Designing a minibinder against a fungal adaptin-like protein

The chemical problem at this site was how to cover exposed hydrophobic side chains on a helical surface while accommodating the charged and polar groups among them. The target was a fungal clathrin/coatomer adaptor adaptin-like N-terminal domain-containing protein, possibly just one domain of it. All structures and binding effects here were computed, and none were measured.

Target sequence: MASFLESSYSLVHQDNLSDVPSMSELRTQLEKGTDESKIDTMKRILTIMLNGDPMPQLLMHIIRFVMPSKNKNLKKLLYFYYEICPKLDANGKLKQEMILVCNGIRNDLQAANEFIRGK

Starting 73-residue minibinder: SSALERLREVIARMVANAYKEDPNMTEEELREHAEDQYNFIKDALGNPEFDLSEEELKEFIDKAVEEAKKLAQ

Co-folded model of the target and the binder:
């Protein structure tokens, strides 16, 4: 009984840190969110990064769950993220994940060319 | 602020990349590109530190373009 109540109090105190989501929360929101909720999540991520936290651990989740979206607003935020994110590994070489980024950009450019004709 | 400085550094890299792709861009085109990026992220994030006056914005954009030219050399 007391142990359960102490856990409940701990959870409440953690929730009082509004606007500072855990890494687990960010990953879940990216994985399971709608495009609209992912826009809000990306805005939060970009704000944290501009305040000085490069958040390298999110790169694969963003590649997997944000890059496939066709939502124009989400894509603009995604490309801004790619400008900010660390691209080099500890040895100063391009991260292997950047191959996936390049492929995704190529696929987006192909789709845009098809839409330009159809306006 | 340090967030504003990071934003300027990011914008400078974005402008430098555009300049490398099109070296015929004029000074005015470089400034316009930088301002477009600033307005996009300011409106998207809503961070009040990014709400610059007209004079502050001119200085911010000038510095970003100056840095972009150095990066593109």
């Amino acid at each position: 009984m007391a142990s359960f109540l102490e856990s409940s109090y701990s959870l409440v105190h953690q929730d009082n840190l509004s606007d500072v989501p855990s890494m687990s929360e960010l990953r879940t929101q990216l994985e399971k969110g709608t495009d609209e909720s992912k826009i809000d999540t990306m805005k939060r991520i970009l704000t944290i990064m501009l305040n000085g936290d490069p958040m390298p651990q999110l790169l694969m989740h963003i590649i997997r769950f944000v890059m496939p979206s066709k939502n124009k607003n989400l894509k603009k935020l995604l490309y801004f993220y790619y400008e900010i994110c660390p691209k080099l590994d500890a040895n100063g070489k391009l991260k292997q994940e950047m191959i996936l980024v390049c492929n995704g950009i190529r696929n987006d450019l192909q789709a845009a060319n098809e839409f330009i004709r159809g306006k | 602020s340090s967030a504003l400085e990071r934003l300027r550094e990011v914008i400078a890299r974005m402008v430098a990349n555009a300049y490398k792709e099109d070296p015929n861009m004029t000074e005015e085109e470089l400034r316009e590109h930088a301002e477009d990026q600033y307005n996009f992220i300011k409106d998207a994030l809503g961070n009040p530190e990014f709400d610059l006056s007209e004079e502050e914005l001119k200085e911010f954009i000038d510095k970003a373009v100056e840095e972009a030219k150095k990066l593109a050399q």

The binder used two helices and a loop to cover the target's Leu46, Leu50, Leu77, Phe80 and Ile84, near Lys43, Lys76 and Glu83. Every edit was made to the binder, starting from the incumbent, meaning the best design so far.

With arginine 13 to lysine and methionine 14 to leucine, predicted binding went up. On the first helix, Arg13 had hydrogen-bonded to the backbone of the target's Glu83, which Lys13 only grazed. Leu14 lay against the target's Phe80 and Glu83, as methionine had. The contacts did not explain the gain, but both edits were carried forward.

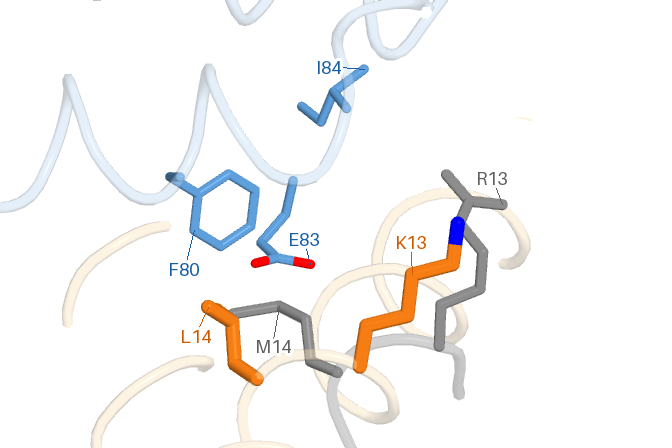
Arginine 13 to lysine and methionine 14 to leucine near Phe80, Glu83 and Ile84, with old side chains gray, new ones orange and target residues blue. Each close-up shows one of several predicted models, with close polar atoms joined by dashes; the text counts only contacts that most of the models share.

The design with lysine 13 to leucine and phenylalanine 40 to aspartate was predicted to bind less tightly than the incumbent. It had no reliable pose. Lys13 had contributed little contact, whereas Phe40, on the second helix, had rested on the target's Lys76 and Leu77. Trading that ring for a small charged group was the likelier cause.

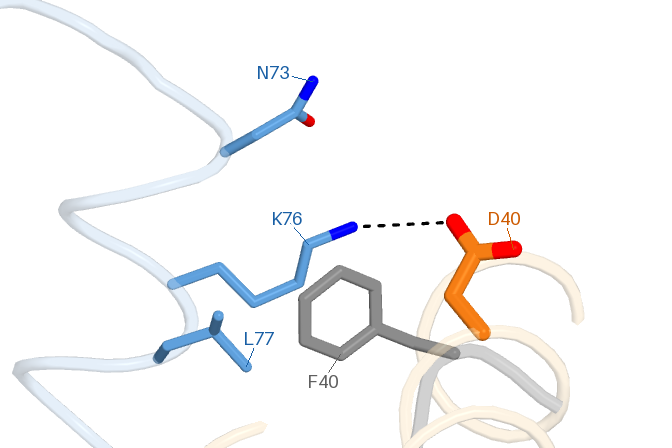
Phenylalanine 40 to aspartate, with target Asn73, Lys76 and Leu77.

The predicted outcome for leucine 7 to glutamine with glutamate 21 to lysine, both on the first helix, was a loss. Leu7 had packed against the target's Phe80, while polar Gln7 merely brushed Leu50. The binder shifted, and its Arg6 lost a hydrogen bond to that leucine's backbone. Position 21 made no lasting contact either way, which pointed toward position 7.

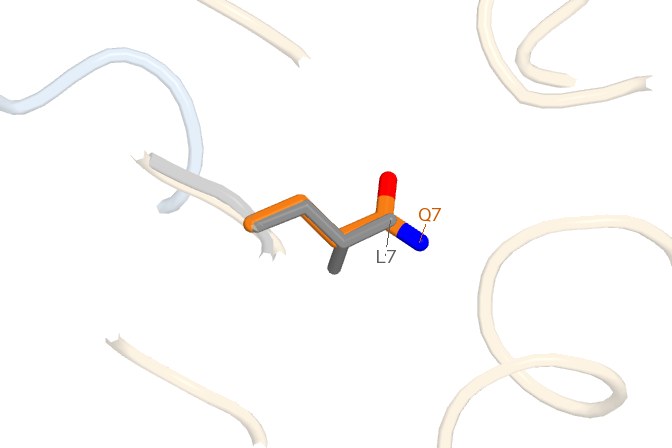
Leucine 7 to glutamine, with the old binder laid onto the new pose.

With arginine 6 to tyrosine and alanine 44 to valine, predicted affinity fell sharply. No dependable pose emerged. Arg6, on the first helix, had both leaned on the target's Leu50 and hydrogen-bonded to its backbone, while Ala44, on the second, had skimmed Lys43 and Leu77. Either edit could have been responsible.

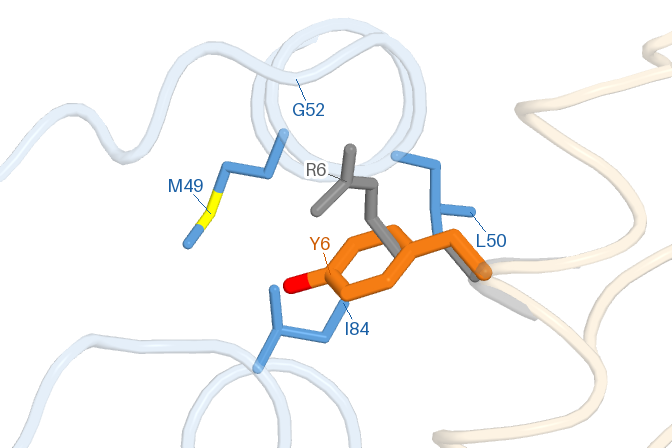
Arginine 6 to tyrosine on the earlier pose, with target Met49, Leu50, Gly52 and Ile84.

What happened with asparagine 47 to methionine was that predicted binding rose substantially. In the loop after the second helix, Asn47 had made no consistent contact, but Met47 settled onto the target's Thr47 and Leu50. Its long, flexible, nonpolar side chain probably buried more of that hydrophobic patch. This became the incumbent.

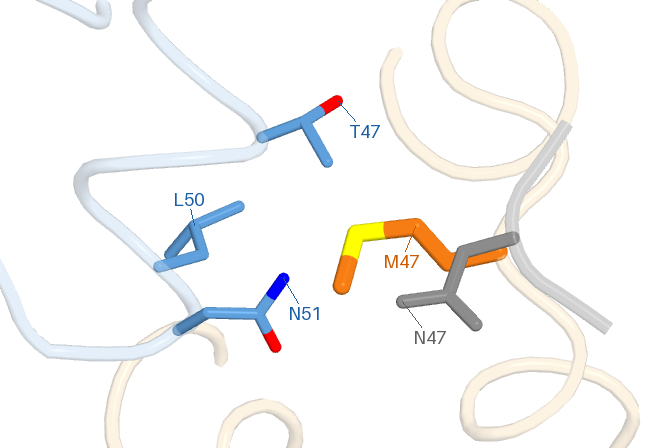
Asparagine 47 to methionine, with target Thr47, Leu50 and Asn51.

Taken alone, asparagine 24 to glycine was expected to bind about as tightly as the incumbent. Neither residue at this loop position steadily touched the target, and the edit was not kept.

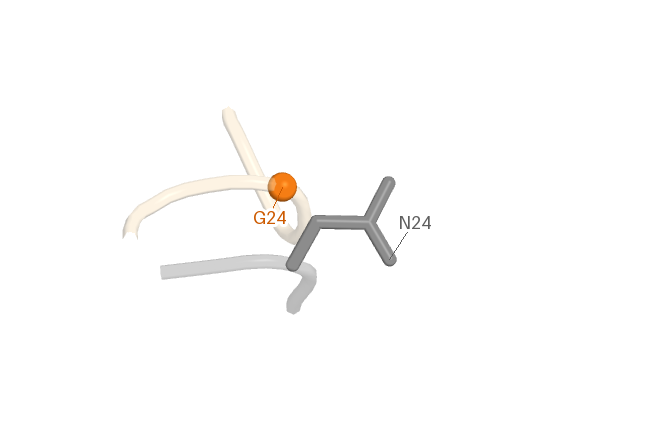
Asparagine 24 to glycine, with no target residue close enough to draw.

For arginine 6 to lysine with glutamate 49 to lysine, the computed outcome was a large loss. The model found no convincing pose. Lysine kept the charge at position 6 but lacked arginine's broad hydrogen-bonding head. The other edit reversed the charge of a loop residue that had grazed the target's Asn51, so the blame could not be assigned.

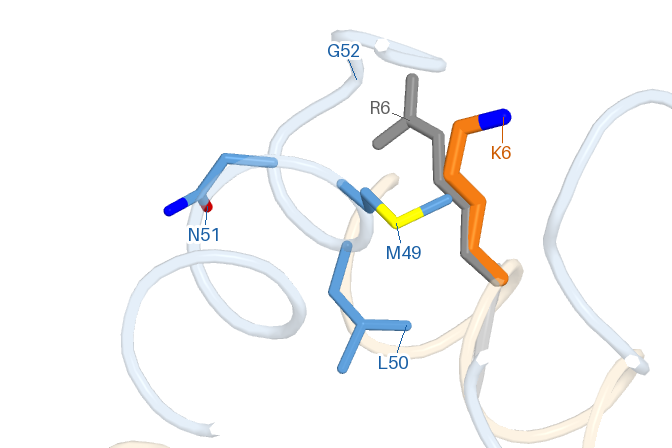
Arginine 6 to lysine on the earlier pose, with target Met49, Leu50, Asn51 and Gly52.

With lysine 13 to asparagine and methionine 47 to glutamine, predicted affinity fell. Position 13 still just brushed the target's Glu83. Gln47 held onto the target's Thr47 but lost Leu50, suggesting that length without a nonpolar tip was insufficient.

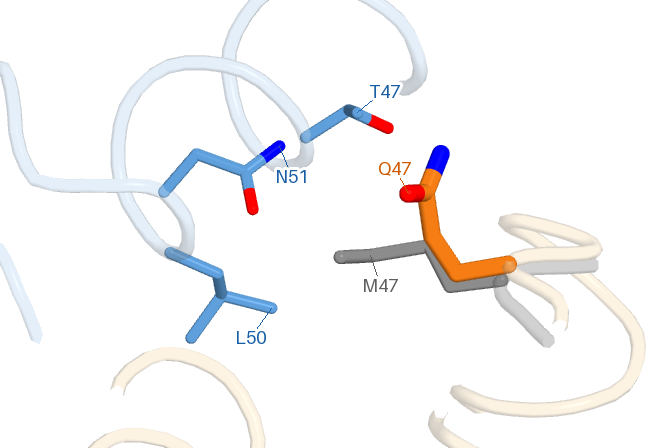
Methionine 47 to glutamine, with target Thr47, Leu50 and Asn51.

Predicted binding stayed put with tyrosine 38 to phenylalanine. This second-helix position had no stable target contact with or without the hydroxyl, and the incumbent stood.

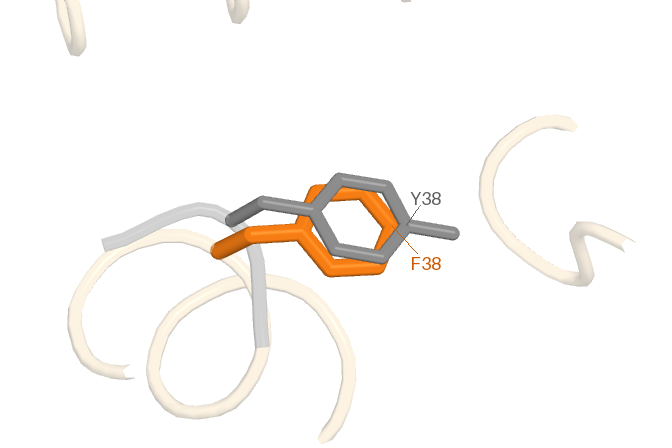
Tyrosine 38 to phenylalanine, with no target residue close enough to draw.

On its own, arginine 6 to phenylalanine was predicted to bind far less tightly than the incumbent. No trustworthy pose remained. The ring could not donate a hydrogen bond to the backbone of the target's Leu50. Together with the tyrosine and lysine designs, this suggested a need for arginine's particular reach and bonding geometry.

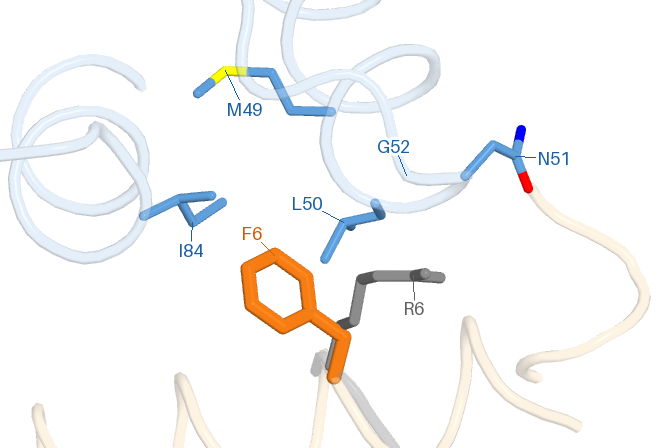
Arginine 6 to phenylalanine on the earlier pose, with target Met49, Leu50, Asn51, Gly52 and Ile84.

The modelled result for glutamate 49 to leucine was a heavy loss. The pose became uncertain, although Glu49 had only skimmed the target's Asn51. So slight a contact did not explain the result. Leucine and the earlier lysine both removed a negative charge, which might have supported the binder's own loop.

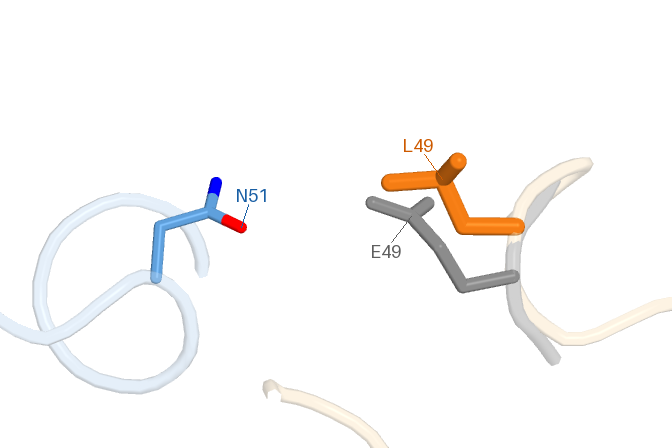
Glutamate 49 to leucine on the earlier pose, with target Asn51.

With alanine 44 to glutamate, predicted affinity stayed about where it was. Alanine had hardly reached the target's Lys43, while glutamate packed against it and formed a salt bridge. The cost of stripping water from two charges may have offset their attraction. The edit was not carried forward.

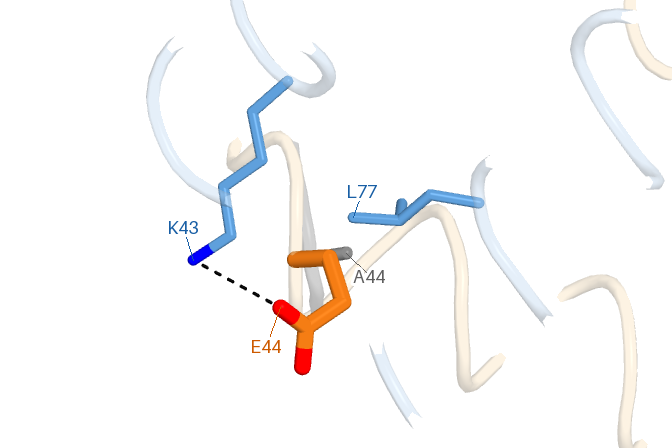
Alanine 44 to glutamate, with target Lys43 and Leu77.

Predicted binding went down steeply with alanine 3 to tyrosine and arginine 6 to valine. The binder could not be placed with confidence. Ala3, near the start of the first helix, had lightly touched the target's Leu50 and Asn51. Valine could not supply Arg6's hydrogen bond, so the result said little about Tyr3.

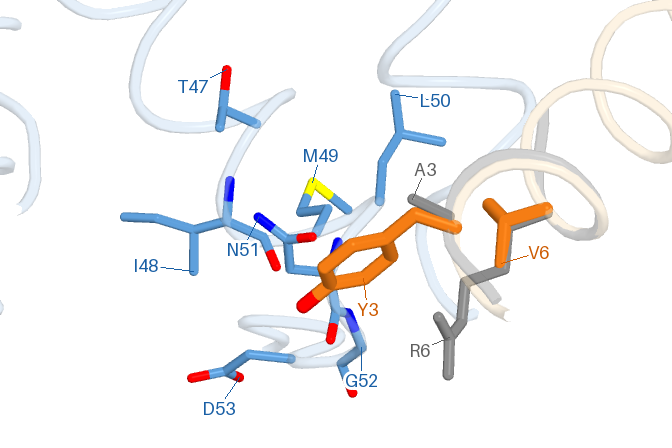
Alanine 3 to tyrosine and arginine 6 to valine on the earlier pose, with target residues Thr47 through Asp53.

The variant with isoleucine 41 to leucine and leucine 45 to isoleucine was expected to bind much less tightly than the incumbent. On the second helix, Leu41 still met the target's Phe80, but Ile45 touched Thr47 instead of Lys43 and Leu46. New contacts from the binder's Lys13 and Phe40 evidently did not compensate. Since both edits swapped isomers, shape seemed to matter beyond hydrophobicity.

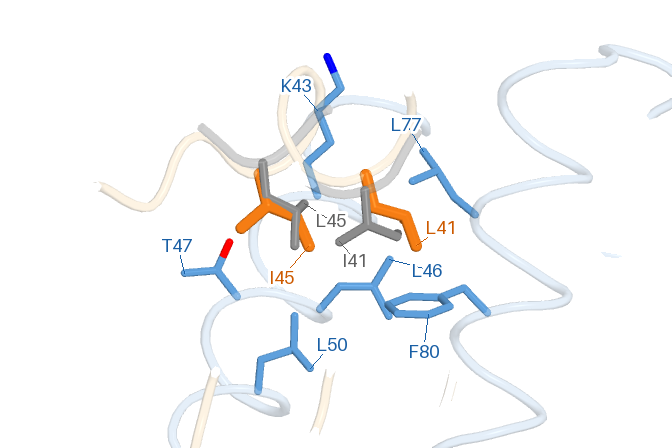
Isoleucine 41 to leucine and leucine 45 to isoleucine, with target Lys43, Leu46, Thr47, Leu50, Leu77 and Phe80.

For alanine 3 to serine with methionine 47 to asparagine, the predicted outcome was a large loss. No firm pose was found. Restoring Asn47 removed the methionine that had covered the target's Thr47 and Leu50, plausibly undoing the earlier gain. A polar Ser3 beside Leu50 may have added to the cost.

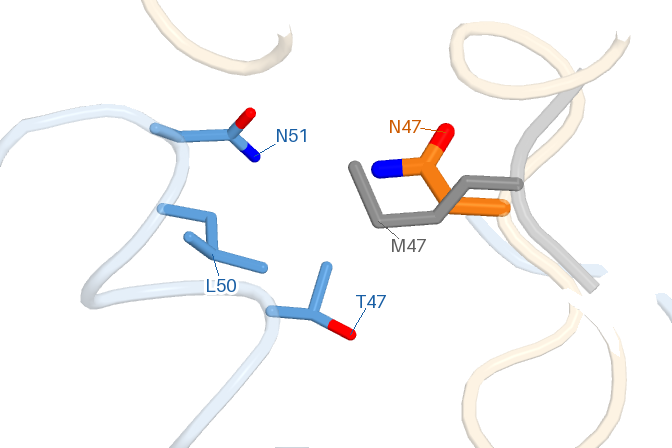
Methionine 47 to asparagine, with target Thr47, Leu50 and Asn51.

With leucine 45 to serine and phenylalanine 50 to alanine, computed affinity dropped sharply. Leu45 had covered the target's Lys43 and Leu46, and Phe50, in the binder's loop, had covered the target's Leu50. Shrinking both probably left too little nonpolar surface, and the model gave no reliable pose.

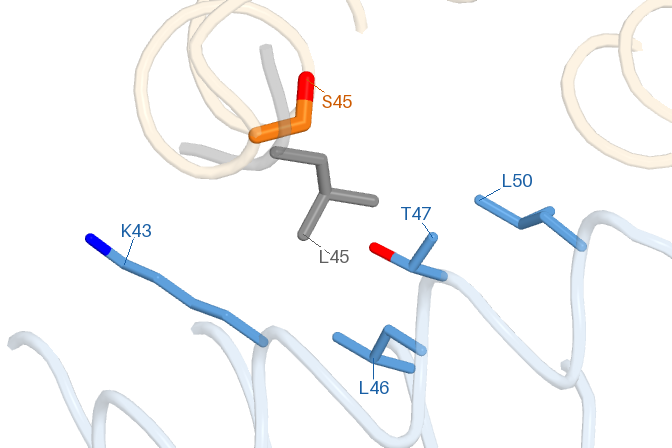
Leucine 45 to serine on the earlier pose, with target Lys43, Leu46, Thr47 and Leu50.

What happened with leucine 14 to tyrosine and leucine 45 to methionine was that predicted binding went down. Met45 kept the target's Lys43 and Leu46 and added Phe80, but Tyr14 lost Phe80 and only grazed Glu83. The binder shifted, its Val10 left Phe80, and its Gln37 replaced Asn17 in hydrogen-bonding to Glu83. The bulky ring at 14 may have forced that movement.

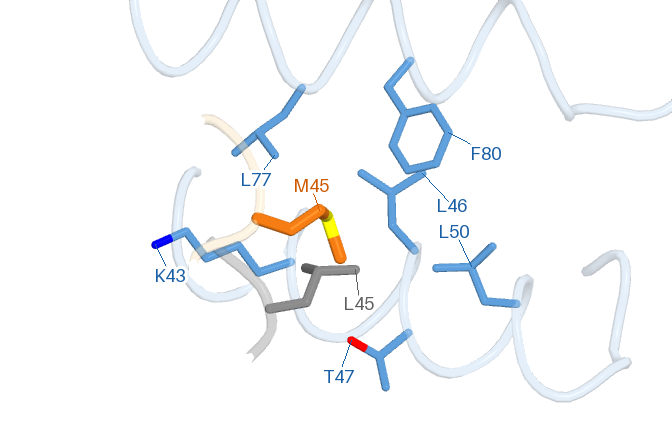
Leucine 45 to methionine, with target Lys43, Leu46, Thr47, Leu50, Leu77 and Phe80.

The design with leucine 14 to phenylalanine and leucine 45 to arginine was predicted to bind far more weakly than the incumbent. Its pose was unresolved. It put another ring where Leu14 had fitted against the target's Phe80, and a positive charge where Leu45 had met Lys43 and Leu46. Crowding, repulsion or both could have contributed.

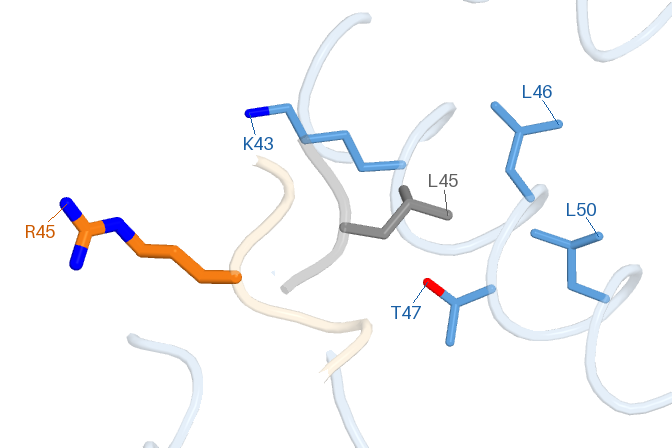
Leucine 45 to arginine on the earlier pose, with target Lys43, Leu46, Thr47 and Leu50.

The predicted outcome for alanine 3 to proline with isoleucine 41 to methionine was a gain. Pro3 packed against the target's Leu50 and Asn51, which alanine had only brushed, and proline is often tolerated in a helix's first turn. Met41 kept the target's Phe80 and also reached Leu46, perhaps because its chain was longer and unbranched. Neither edit was tested separately, and both were kept.

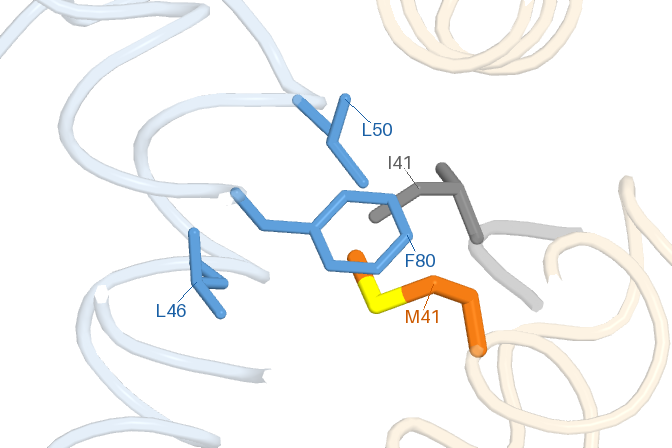
Isoleucine 41 to methionine, with target Leu46, Leu50 and Phe80.

That design was the best overall, with a confidently modelled interface and much stronger predicted binding than the start. It carried Pro3, Lys13, Leu14, Met41 and Met47.

Final sequence: SSPLERLREVIAKLVANAYKEDPNMTEEELREHAEDQYNFMKDALGMPEFDLSEEELKEFIDKAVEEAKKLAQ

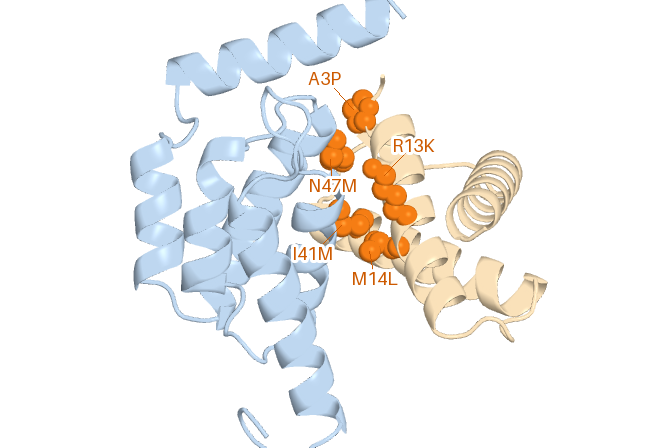
The final complex, with the target pale blue, the binder pale orange and side chains that differ from the start as orange spheres.

The predictions favored a binder that surrounded the target's Leu50 with nonpolar groups from Pro3, Met47 and Phe50, while Arg6 hydrogen-bonded to its backbone. Single edits gave the clearest support to Arg6, Met47 and, for less evident reasons, Glu49. Around the target's Phe80 and Leu46, the favored binder residues were hydrophobic and suitably shaped: Val10, Leu14, Phe40, Met41 and Leu45, with Leu7 retained and Asn17 hydrogen-bonding to the target's Glu83 at the edge.

The predictions argued against replacing Arg6 or Glu49. On the less certain evidence of paired edits, they also disfavored polar residues at binder positions 7, 40 and 47, aromatic rings at 14, and replacements for Leu45. An added salt bridge to the target's Lys43 brought no predicted benefit, so this site appeared to want well-fitted nonpolar cover, held by an arginine's hydrogen bond to the backbone.